A proline in a loop just beyond a helix marked the site described here, with hydrophobic residues and an aspartate for neighbors. It belonged to the target, the 16S rRNA (guanine(966)-N(2))-methyltransferase RsmD of Brochothrix thermosphacta, and the binder was a 124-residue nanobody. Every structure was computed, and every effect on binding was estimated from the modelled interface rather than measured.

Target sequence: MRVVAGSVRNHQLKAVPGDKTRPTTDKIKESMFNIIGPYFDGGKALDLFAGSGGLGIEALSRGIEETVFVDQAAPAIKIIQENIAKCHLEERAIVKKGEALQTLKQLGASGESYQLIFLDPPYNFHEMDALLIKIEELKMVTTSSIIIVEHEKTYELEDTIGGFKRFKQALYGITSLSFYELGE

Starting nanobody, numbered sequentially rather than by an antibody scheme: EVQVVESGGGLVQPGGSLRLSCAASGFPQIYSIDQYAWYRQAPGNQHERVAIIRSTGKTHYRDSVKGRFTISRDNAKNTGYLQMNSLKSEDTAVYYCATLFTDDEPGELGLTYWGQGTQVTVSS

Computed backbone of the complex, before any changes:
Amino acid sequence: MRVVAGSVRNHQLKAVPGDKTRPTTDKIKESMFNIIGPYFDGGKALDLFAGSGGLGIEALSRGIEETVFVDQAAPAIKIIQENIAKCHLEERAIVKKGEALQTLKQLGASGESYQLIFLDPPYNFHEMDALLIKIEELKMVTTSSIIIVEHEKTYELEDTIGGFKRFKQALYGITSLSFYELGE
Amino acid sequence: EVQVVESGGGLVQPGGSLRLSCAASGFPQIYSIDQYAWYRQAPGNQHERVAIIRSTGKTHYRDSVKGRFTISRDNAKNTGYLQMNSLKSEDTAVYYCATLFTDDEPGELGLTYWGQGTQVTVSS
Repeated sequence: MRVVAGSVRNHQLKAVPGDKTRPTTDKIKESMFNIIGPYFDGGKALDLFAGSGGLGIEALSRGIEETVFVDQAAPAIKIIQENIAKCHLEERAIVKKGEALQTLKQLGASGESYQLIFLDPPYNFHEMDALLIKIEELKMVTTSSIIIVEHEKTYELEDTIGGFKRFKQALYGITSLSFYELGE
Repeated sequence: EVQVVESGGGLVQPGGSLRLSCAASGFPQIYSIDQYAWYRQAPGNQHERVAIIRSTGKTHYRDSVKGRFTISRDNAKNTGYLQMNSLKSEDTAVYYCATLFTDDEPGELGLTYWGQGTQVTVSS
């Protein structure tokens, strides 16, 4: 797995040891960022189920100013920190160990908003609607923000969740990417 | 072969107007244009995103151009447009159109194609 584009492109990223789920492929990551970017001129990102940190690091490489990386697994936190250091991104990264919803509440209390939020949970996670509703409730996004949800295509997400509207869905085998933004 | 061609740049005085066009051609019919985006780059600066229009018609603008620039698209002509009014010297840059092509096939890839750019110069 590598950084596909931007300032640290082609850096090799380590995978989380013992993780049986496949990481987002370079092709899926390229397509995702073509949809949401392809480049940014600042703003913040949140990688709420960061894993190896591949999505959050890609966002930094493409011009996001700062990414908050969250994962509950200690092995993942170690790999995220190693990958950030390998890319020399330490001053633009905040790494937090914690459960997604609880960490989301802590982040929301700071009053900051995020231009990008990545939700790439393990396949047995089924509370995606609750996360989106909480993100809106905590005012963690603006009208230009995008939430990207990676989910099994059989886990159907609604076109409208709270104030969010899905503007794109892309299918990659059994995996679906759903792209949400605040509606008008 | 996919081609993206910008046009409509030029020299204009402050307060003037220009309309940029972004014509896409040469793509397979199974692809659709999901998004037009305009970027600009002034000498010595990084690229900055100016405006986006999605296939849904939803638009987003950089704060510095809100109220002055209008992005639109004509799907029958596979063309996006950027109407630039009340131009300022700070708008001087090469303007690039990025077109996002997608399809619904398994393993779909979002493909972005860039034009070669069109110069906009705002000078008194």

In the starting model, the binder's framework residues Y39 and W114 lay against that proline, target P38, while framework R62 formed a salt bridge with target D41. In CDR2, R54, K58 and H60 gathered around target E181. CDR3 reached both the target helix, at S31, N34 and I35, and the strand residues K168, L171 and Y172. Each variant was built on the best design so far and compared with it.

Variant H60S+P106L+T112H behaved in the prediction as a severely compromised binder. H60 in CDR2 had hydrogen-bonded to target E181, while in CDR3, P106 had grazed target L171 and T112 had grazed target N34 and P38. The variant could not be placed reliably on the target, so there were no new contacts to inspect. None of the mutations could be blamed individually, and all were dropped.

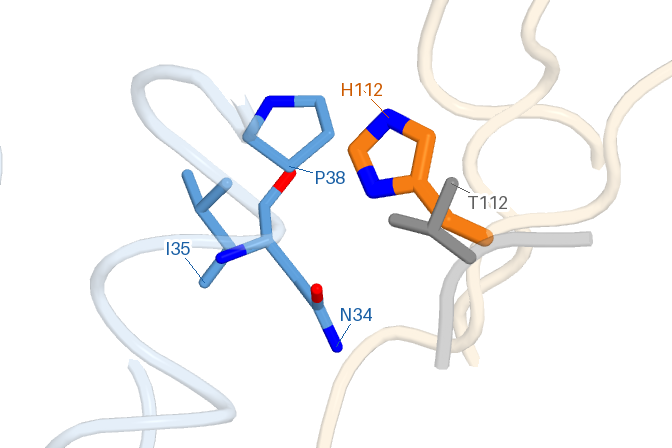
The T112H mutation, with the old side chain in gray, the new one in orange and target N34, I35 and P38 in blue. Only one of the repeated predictions is pictured each time, with dashes for its possible hydrogen bonds; the text counts only contacts that most of the models share.

With D34Y, predicted binding went down. The CDR1 aspartate had made only marginal contact with target K168, and the tyrosine variant had no dependable pose. Opposite charges attract even without close contact, so losing an acid near that lysine may have mattered, as may the bulk of the ring. The starting design was retained.

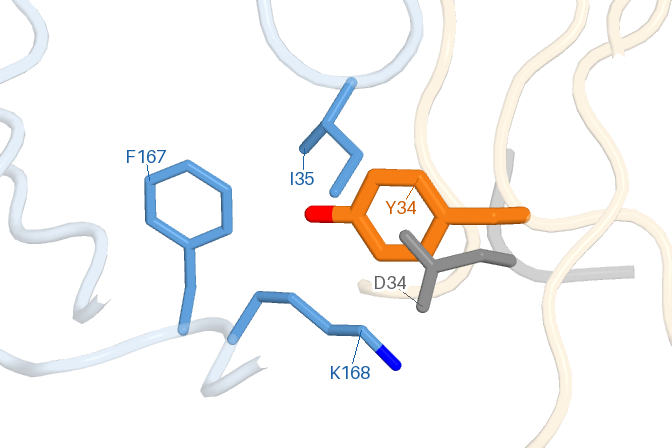
Binder mutation D34Y beside target I35, F167 and K168.

As for the E108V variant, it was predicted to bind the target about as well as the start. This CDR3 position hydrogen-bonded to target Y172 through its backbone, and did so with either residue. A main-chain bond can survive a change of side chain, which probably explained the tolerance. The mutation was not kept.

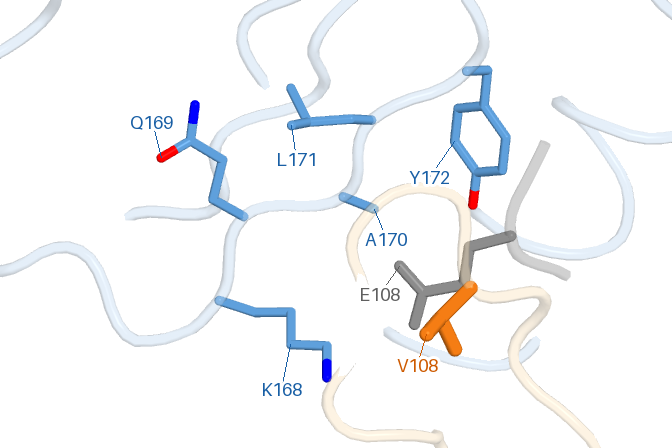
Binder mutation E108V with target K168, Q169, A170, L171 and Y172.

The modelled interface after G110A was plausibly far more stable. The CDR3 glycine had used its backbone to hydrogen-bond to S31 and N34 on the target helix. Alanine preserved those bonds and added packing against target I35, while the neighboring binder residue L109 came to rest on target S31. The new methyl group probably covered hydrophobic surface that glycine had left bare. Alanine is also less flexible, so it may have helped hold the loop in its bound shape. This variant became the best design so far.

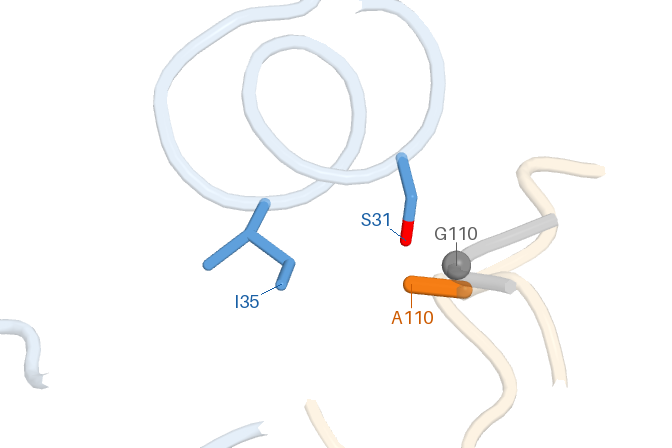
Binder mutation G110A next to target S31 and I35.

The binder was next altered by T112Y, and its predicted grip on the target loosened. Where the CDR3 threonine had only brushed target N34 and P38, tyrosine packed against them. Elsewhere, binder D34 gained a salt bridge with target K168 and binder Q35 a hydrogen bond to the backbone of target I35, but binder T102 lost its hydrogen bond and packing with K168. The large ring may have shifted the interface at a cost that the new contacts did not repay. Threonine stayed.

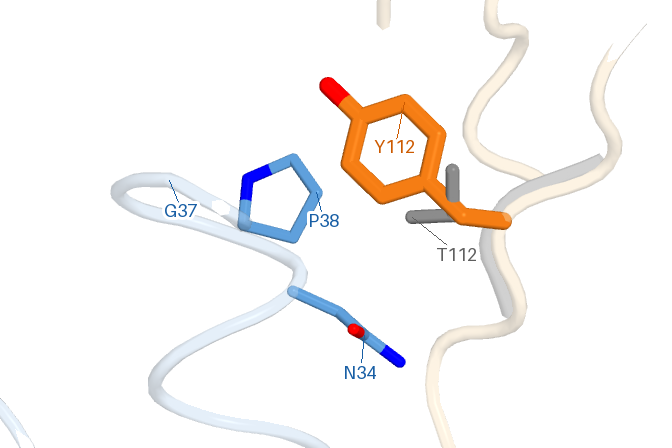
Binder mutation T112Y with target N34, G37 and P38.

Carrying R54I, the binder was predicted to bind far worse than the best design so far. The CDR2 arginine had both rested on target F167 and formed a salt bridge with target E181, and with isoleucine no trustworthy complex emerged. Arginine suits an aromatic ring beside an acid, because it offers a long surface for packing and a positive tip. The shorter, uncharged isoleucine presumably could not fill both roles, and it was rejected.

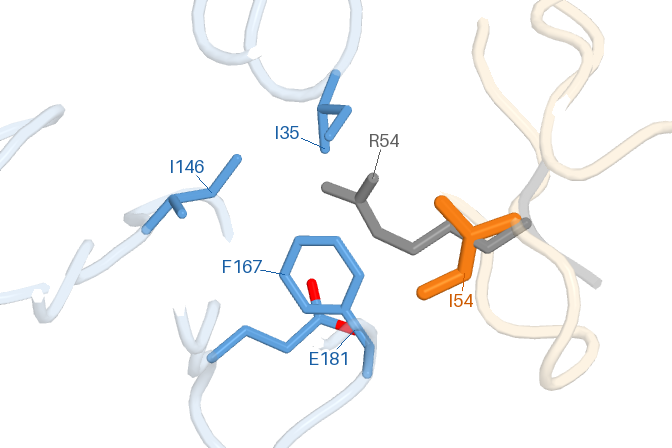
Binder mutation R54I, overlaid on the earlier design's pose, with target I35, I146, F167 and E181.

Variant K58N behaved in the model as a binder roughly equivalent to the best design so far. The CDR2 lysine had lain against target E181 and E184 and hydrogen-bonded to the backbone of target L182. Asparagine made a hydrogen bond to E181 instead. Binder Q35 gained a bond to the backbone of target I35, while binder H60 lost its packing on target S144 and binder T102 let go of target K168. The gains and losses apparently balanced, and lysine was retained.

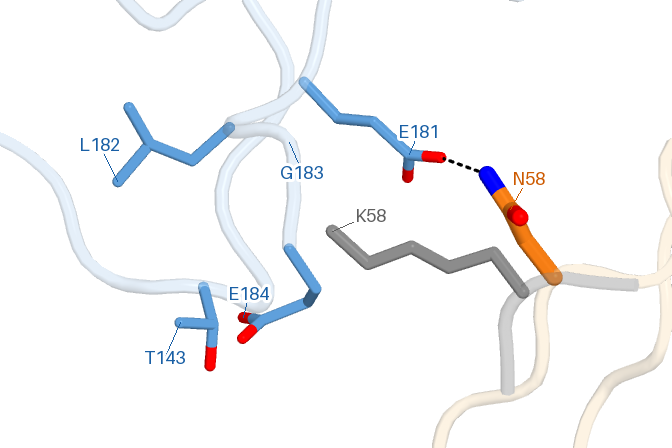
Binder mutation K58N among target T143, E181, L182, G183 and E184.

With D34R+R54W+K58M, computed binding went down sharply. The mutations put a positive charge near target K168, removed the arginine that engaged target F167 and E181, and replaced the lysine beside target E181 and E184 with a neutral chain. No reliable pose was found. A poorer match of charges was a reasonable explanation, though the share of each mutation could not be separated. None was carried forward.

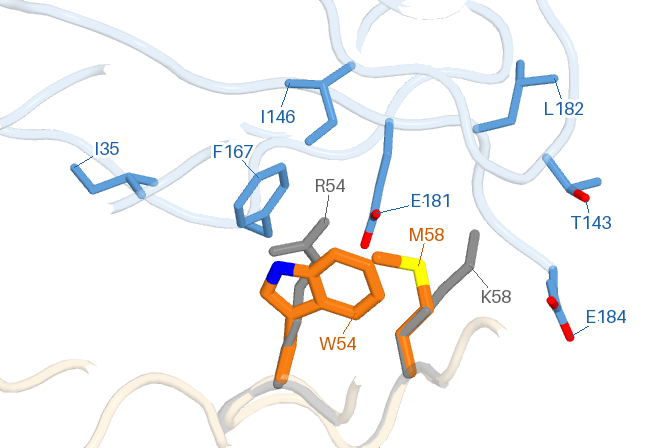
Binder mutations K58M and R54W, overlaid on the earlier design's pose, with target I35, T143, I146, F167, E181, L182 and E184.

As for the H60N variant, it was expected to bind the target about the same. In the best design so far, this CDR2 histidine leaned on target S144 and no longer showed its initial hydrogen bond to target E181. Asparagine leaned on S144 too, suggesting that the contact did not require a ring. The design was left unchanged.

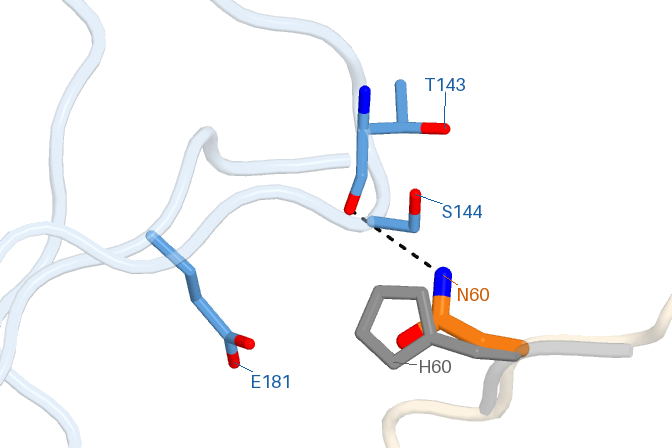
Binder mutation H60N near target T143, S144 and E181.

After T112V, the predicted interface was plausibly more stable. Threonine's glancing contact with target N34 and P38 became real packing, and binder R49 in the framework gained a backbone hydrogen bond to target D41. Valine has nearly the shape of threonine, with a methyl in place of the hydroxyl. Set beside the tyrosine result, this suggested that the surface around the proline suited a nonpolar side chain of modest size. T112V joined G110A in the best design so far.

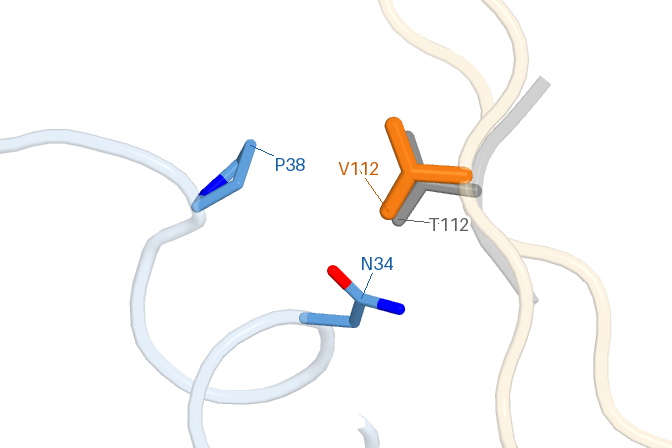
Binder mutation T112V beside target N34 and P38.

The binder was then altered by P106E, which left its modelled grip about as it was. The CDR3 proline had by now settled against target L171. Glutamate kept that packing and added a salt bridge with target K153 and a hydrogen bond to the backbone of target G173. The cost of drawing a charge out of water, or of giving up proline's rigidity, may have offset those additions. Proline was kept.

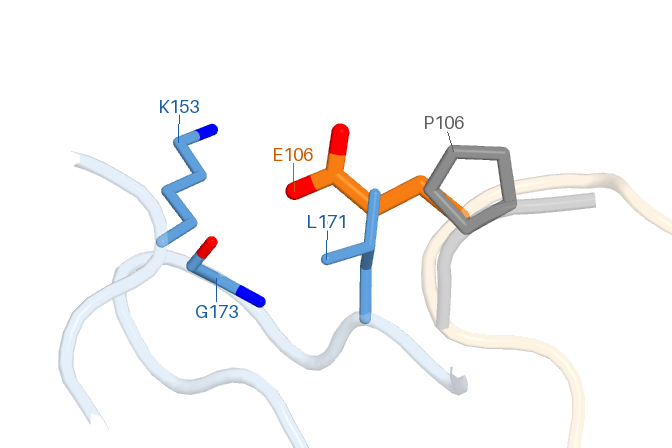
Binder mutation P106E with target K153, L171 and G173.

Carrying K58Q, the binder was predicted to bind much like the best design so far. In that design, the lysine packed against target E181, formed a salt bridge with it and hydrogen-bonded to the backbone of target L182. Glutamine kept all but the salt bridge, and binder R54 gained packing on E181. As with asparagine, a neutral polar residue seemed able to stand in for the charge. The mutation was not adopted.

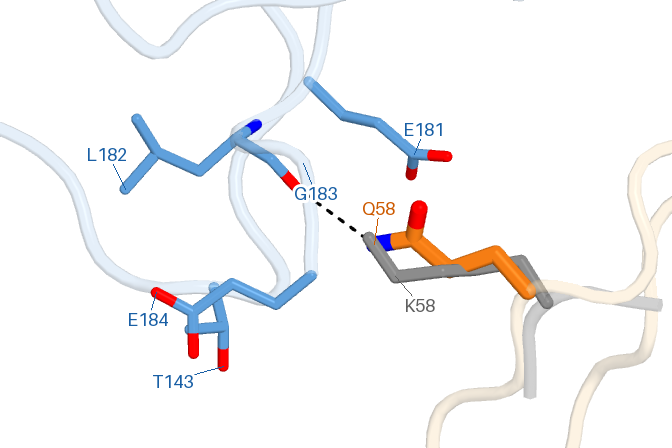
Binder mutation K58Q among target T143, E181, L182, G183 and E184.

Variant E108A behaved in the prediction as an improved binder. By this stage the CDR3 glutamate was only skimming target Y172, and alanine restored the backbone hydrogen bond seen at the start. The smaller side chain may have let the main chain settle closer. Valine had made no clear difference earlier, but in a design where that bond was already present. E108A was carried forward.

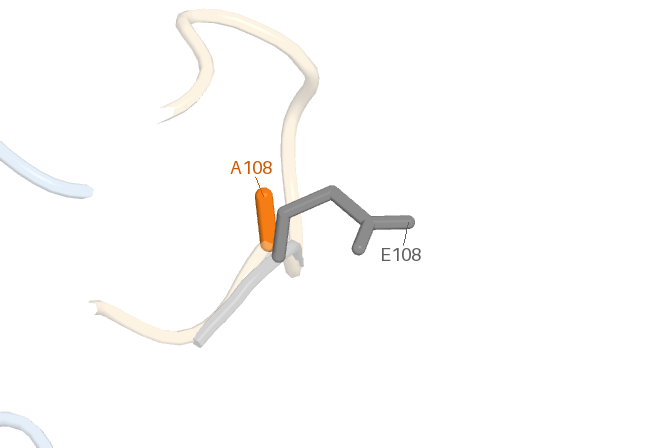
Binder mutation E108A, with no target residue near enough to be drawn.

With H60I+D103S+A108V, predicted binding went up. Isoleucine at binder position 60 rested on target S144 as histidine had, and CDR3 position 103 had no consistent target contact before or after. Valine at 108 lost the backbone hydrogen bond and only grazed target Y172. Elsewhere, binder K58 gained a hydrogen bond to the backbone of target T143, and binder A110 gained packing on target S31. The contacts at the mutated positions did not explain the gain, and no single mutation could be credited. All three entered the best design so far.

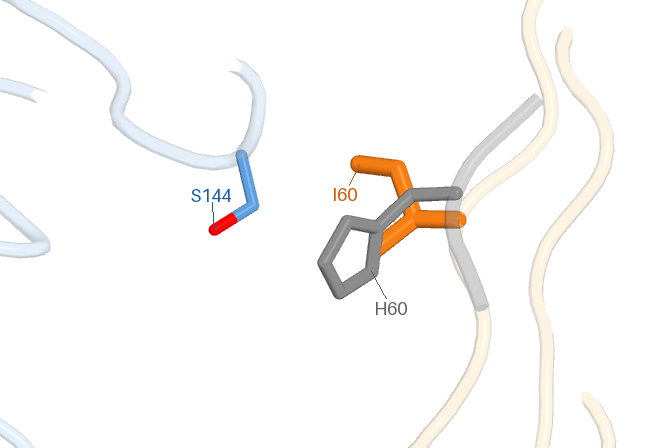
Binder mutation H60I next to target S144.

As for the R54W+P106E+A110L variant, it was predicted to bind the target far worse. Binder R54 had engaged target F167 and E181, P106 had rested on target L171, and A110 had fitted against target S31 and I35. The variant gave no credible pose. Tryptophan could not supply the salt bridge, and leucine may have been too large for the space against the helix. P106E alone had been about neutral in an earlier design, which cast suspicion on the other two without distinguishing them. The variant was discarded.

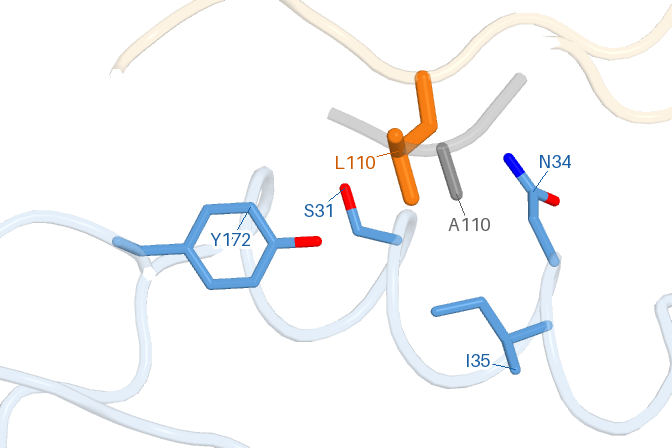
Binder mutation A110L with target S31, N34, I35 and Y172.

The best design overall differed from the start by H60I+D103S+E108V+G110A+T112V. It was predicted to bind far better than the start, and its interface was modelled with confidence.

Final sequence: EVQVVESGGGLVQPGGSLRLSCAASGFPQIYSIDQYAWYRQAPGNQHERVAIIRSTGKTIYRDSVKGRFTISRDNAKNTGYLQMNSLKSEDTAVYYCATLFTSDEPGVLALVYWGQGTQVTVSS

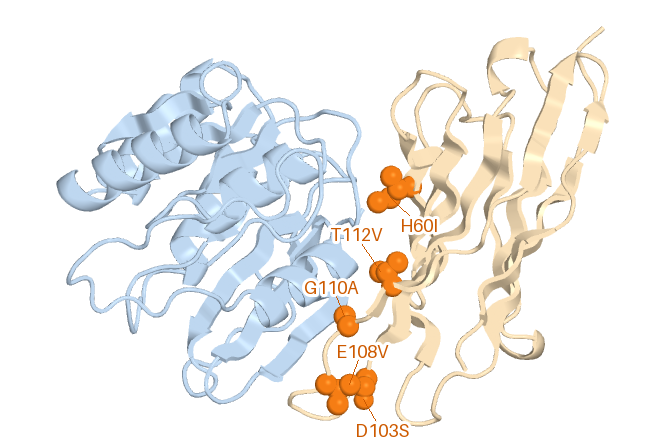
The whole final complex, with the target in pale blue, the binder in pale orange and the side chains that differ from the start as orange spheres.

Against this target, the predictions favored compact nonpolar side chains where CDR3 met the helix and the loop after it: alanine at binder position 110 against target S31 and I35, and valine at 112 against target N34 and P38. Binder L100 and L109 added packing on the helix, and G107 bonded backbone to backbone with target L171. The framework supplied aromatic Y39 and W114 around target P38, and R62 opposite target D41, although none of these supporting residues was varied. The predictions also favored keeping arginine at binder position 54 for target F167 and E181, and aspartate at 34, which formed a salt bridge with target K168 in the final model.

Other binder positions were more permissive. Position 58 accepted neutral amides, 60 accepted asparagine or, with other mutations, isoleucine, 106 accepted glutamate, and 108 did not need its acid. The changes to avoid, on these predictions, were a bulky ring at 112, loss of the charged residues at 34 and 54 and, less certainly, a large side chain at 110.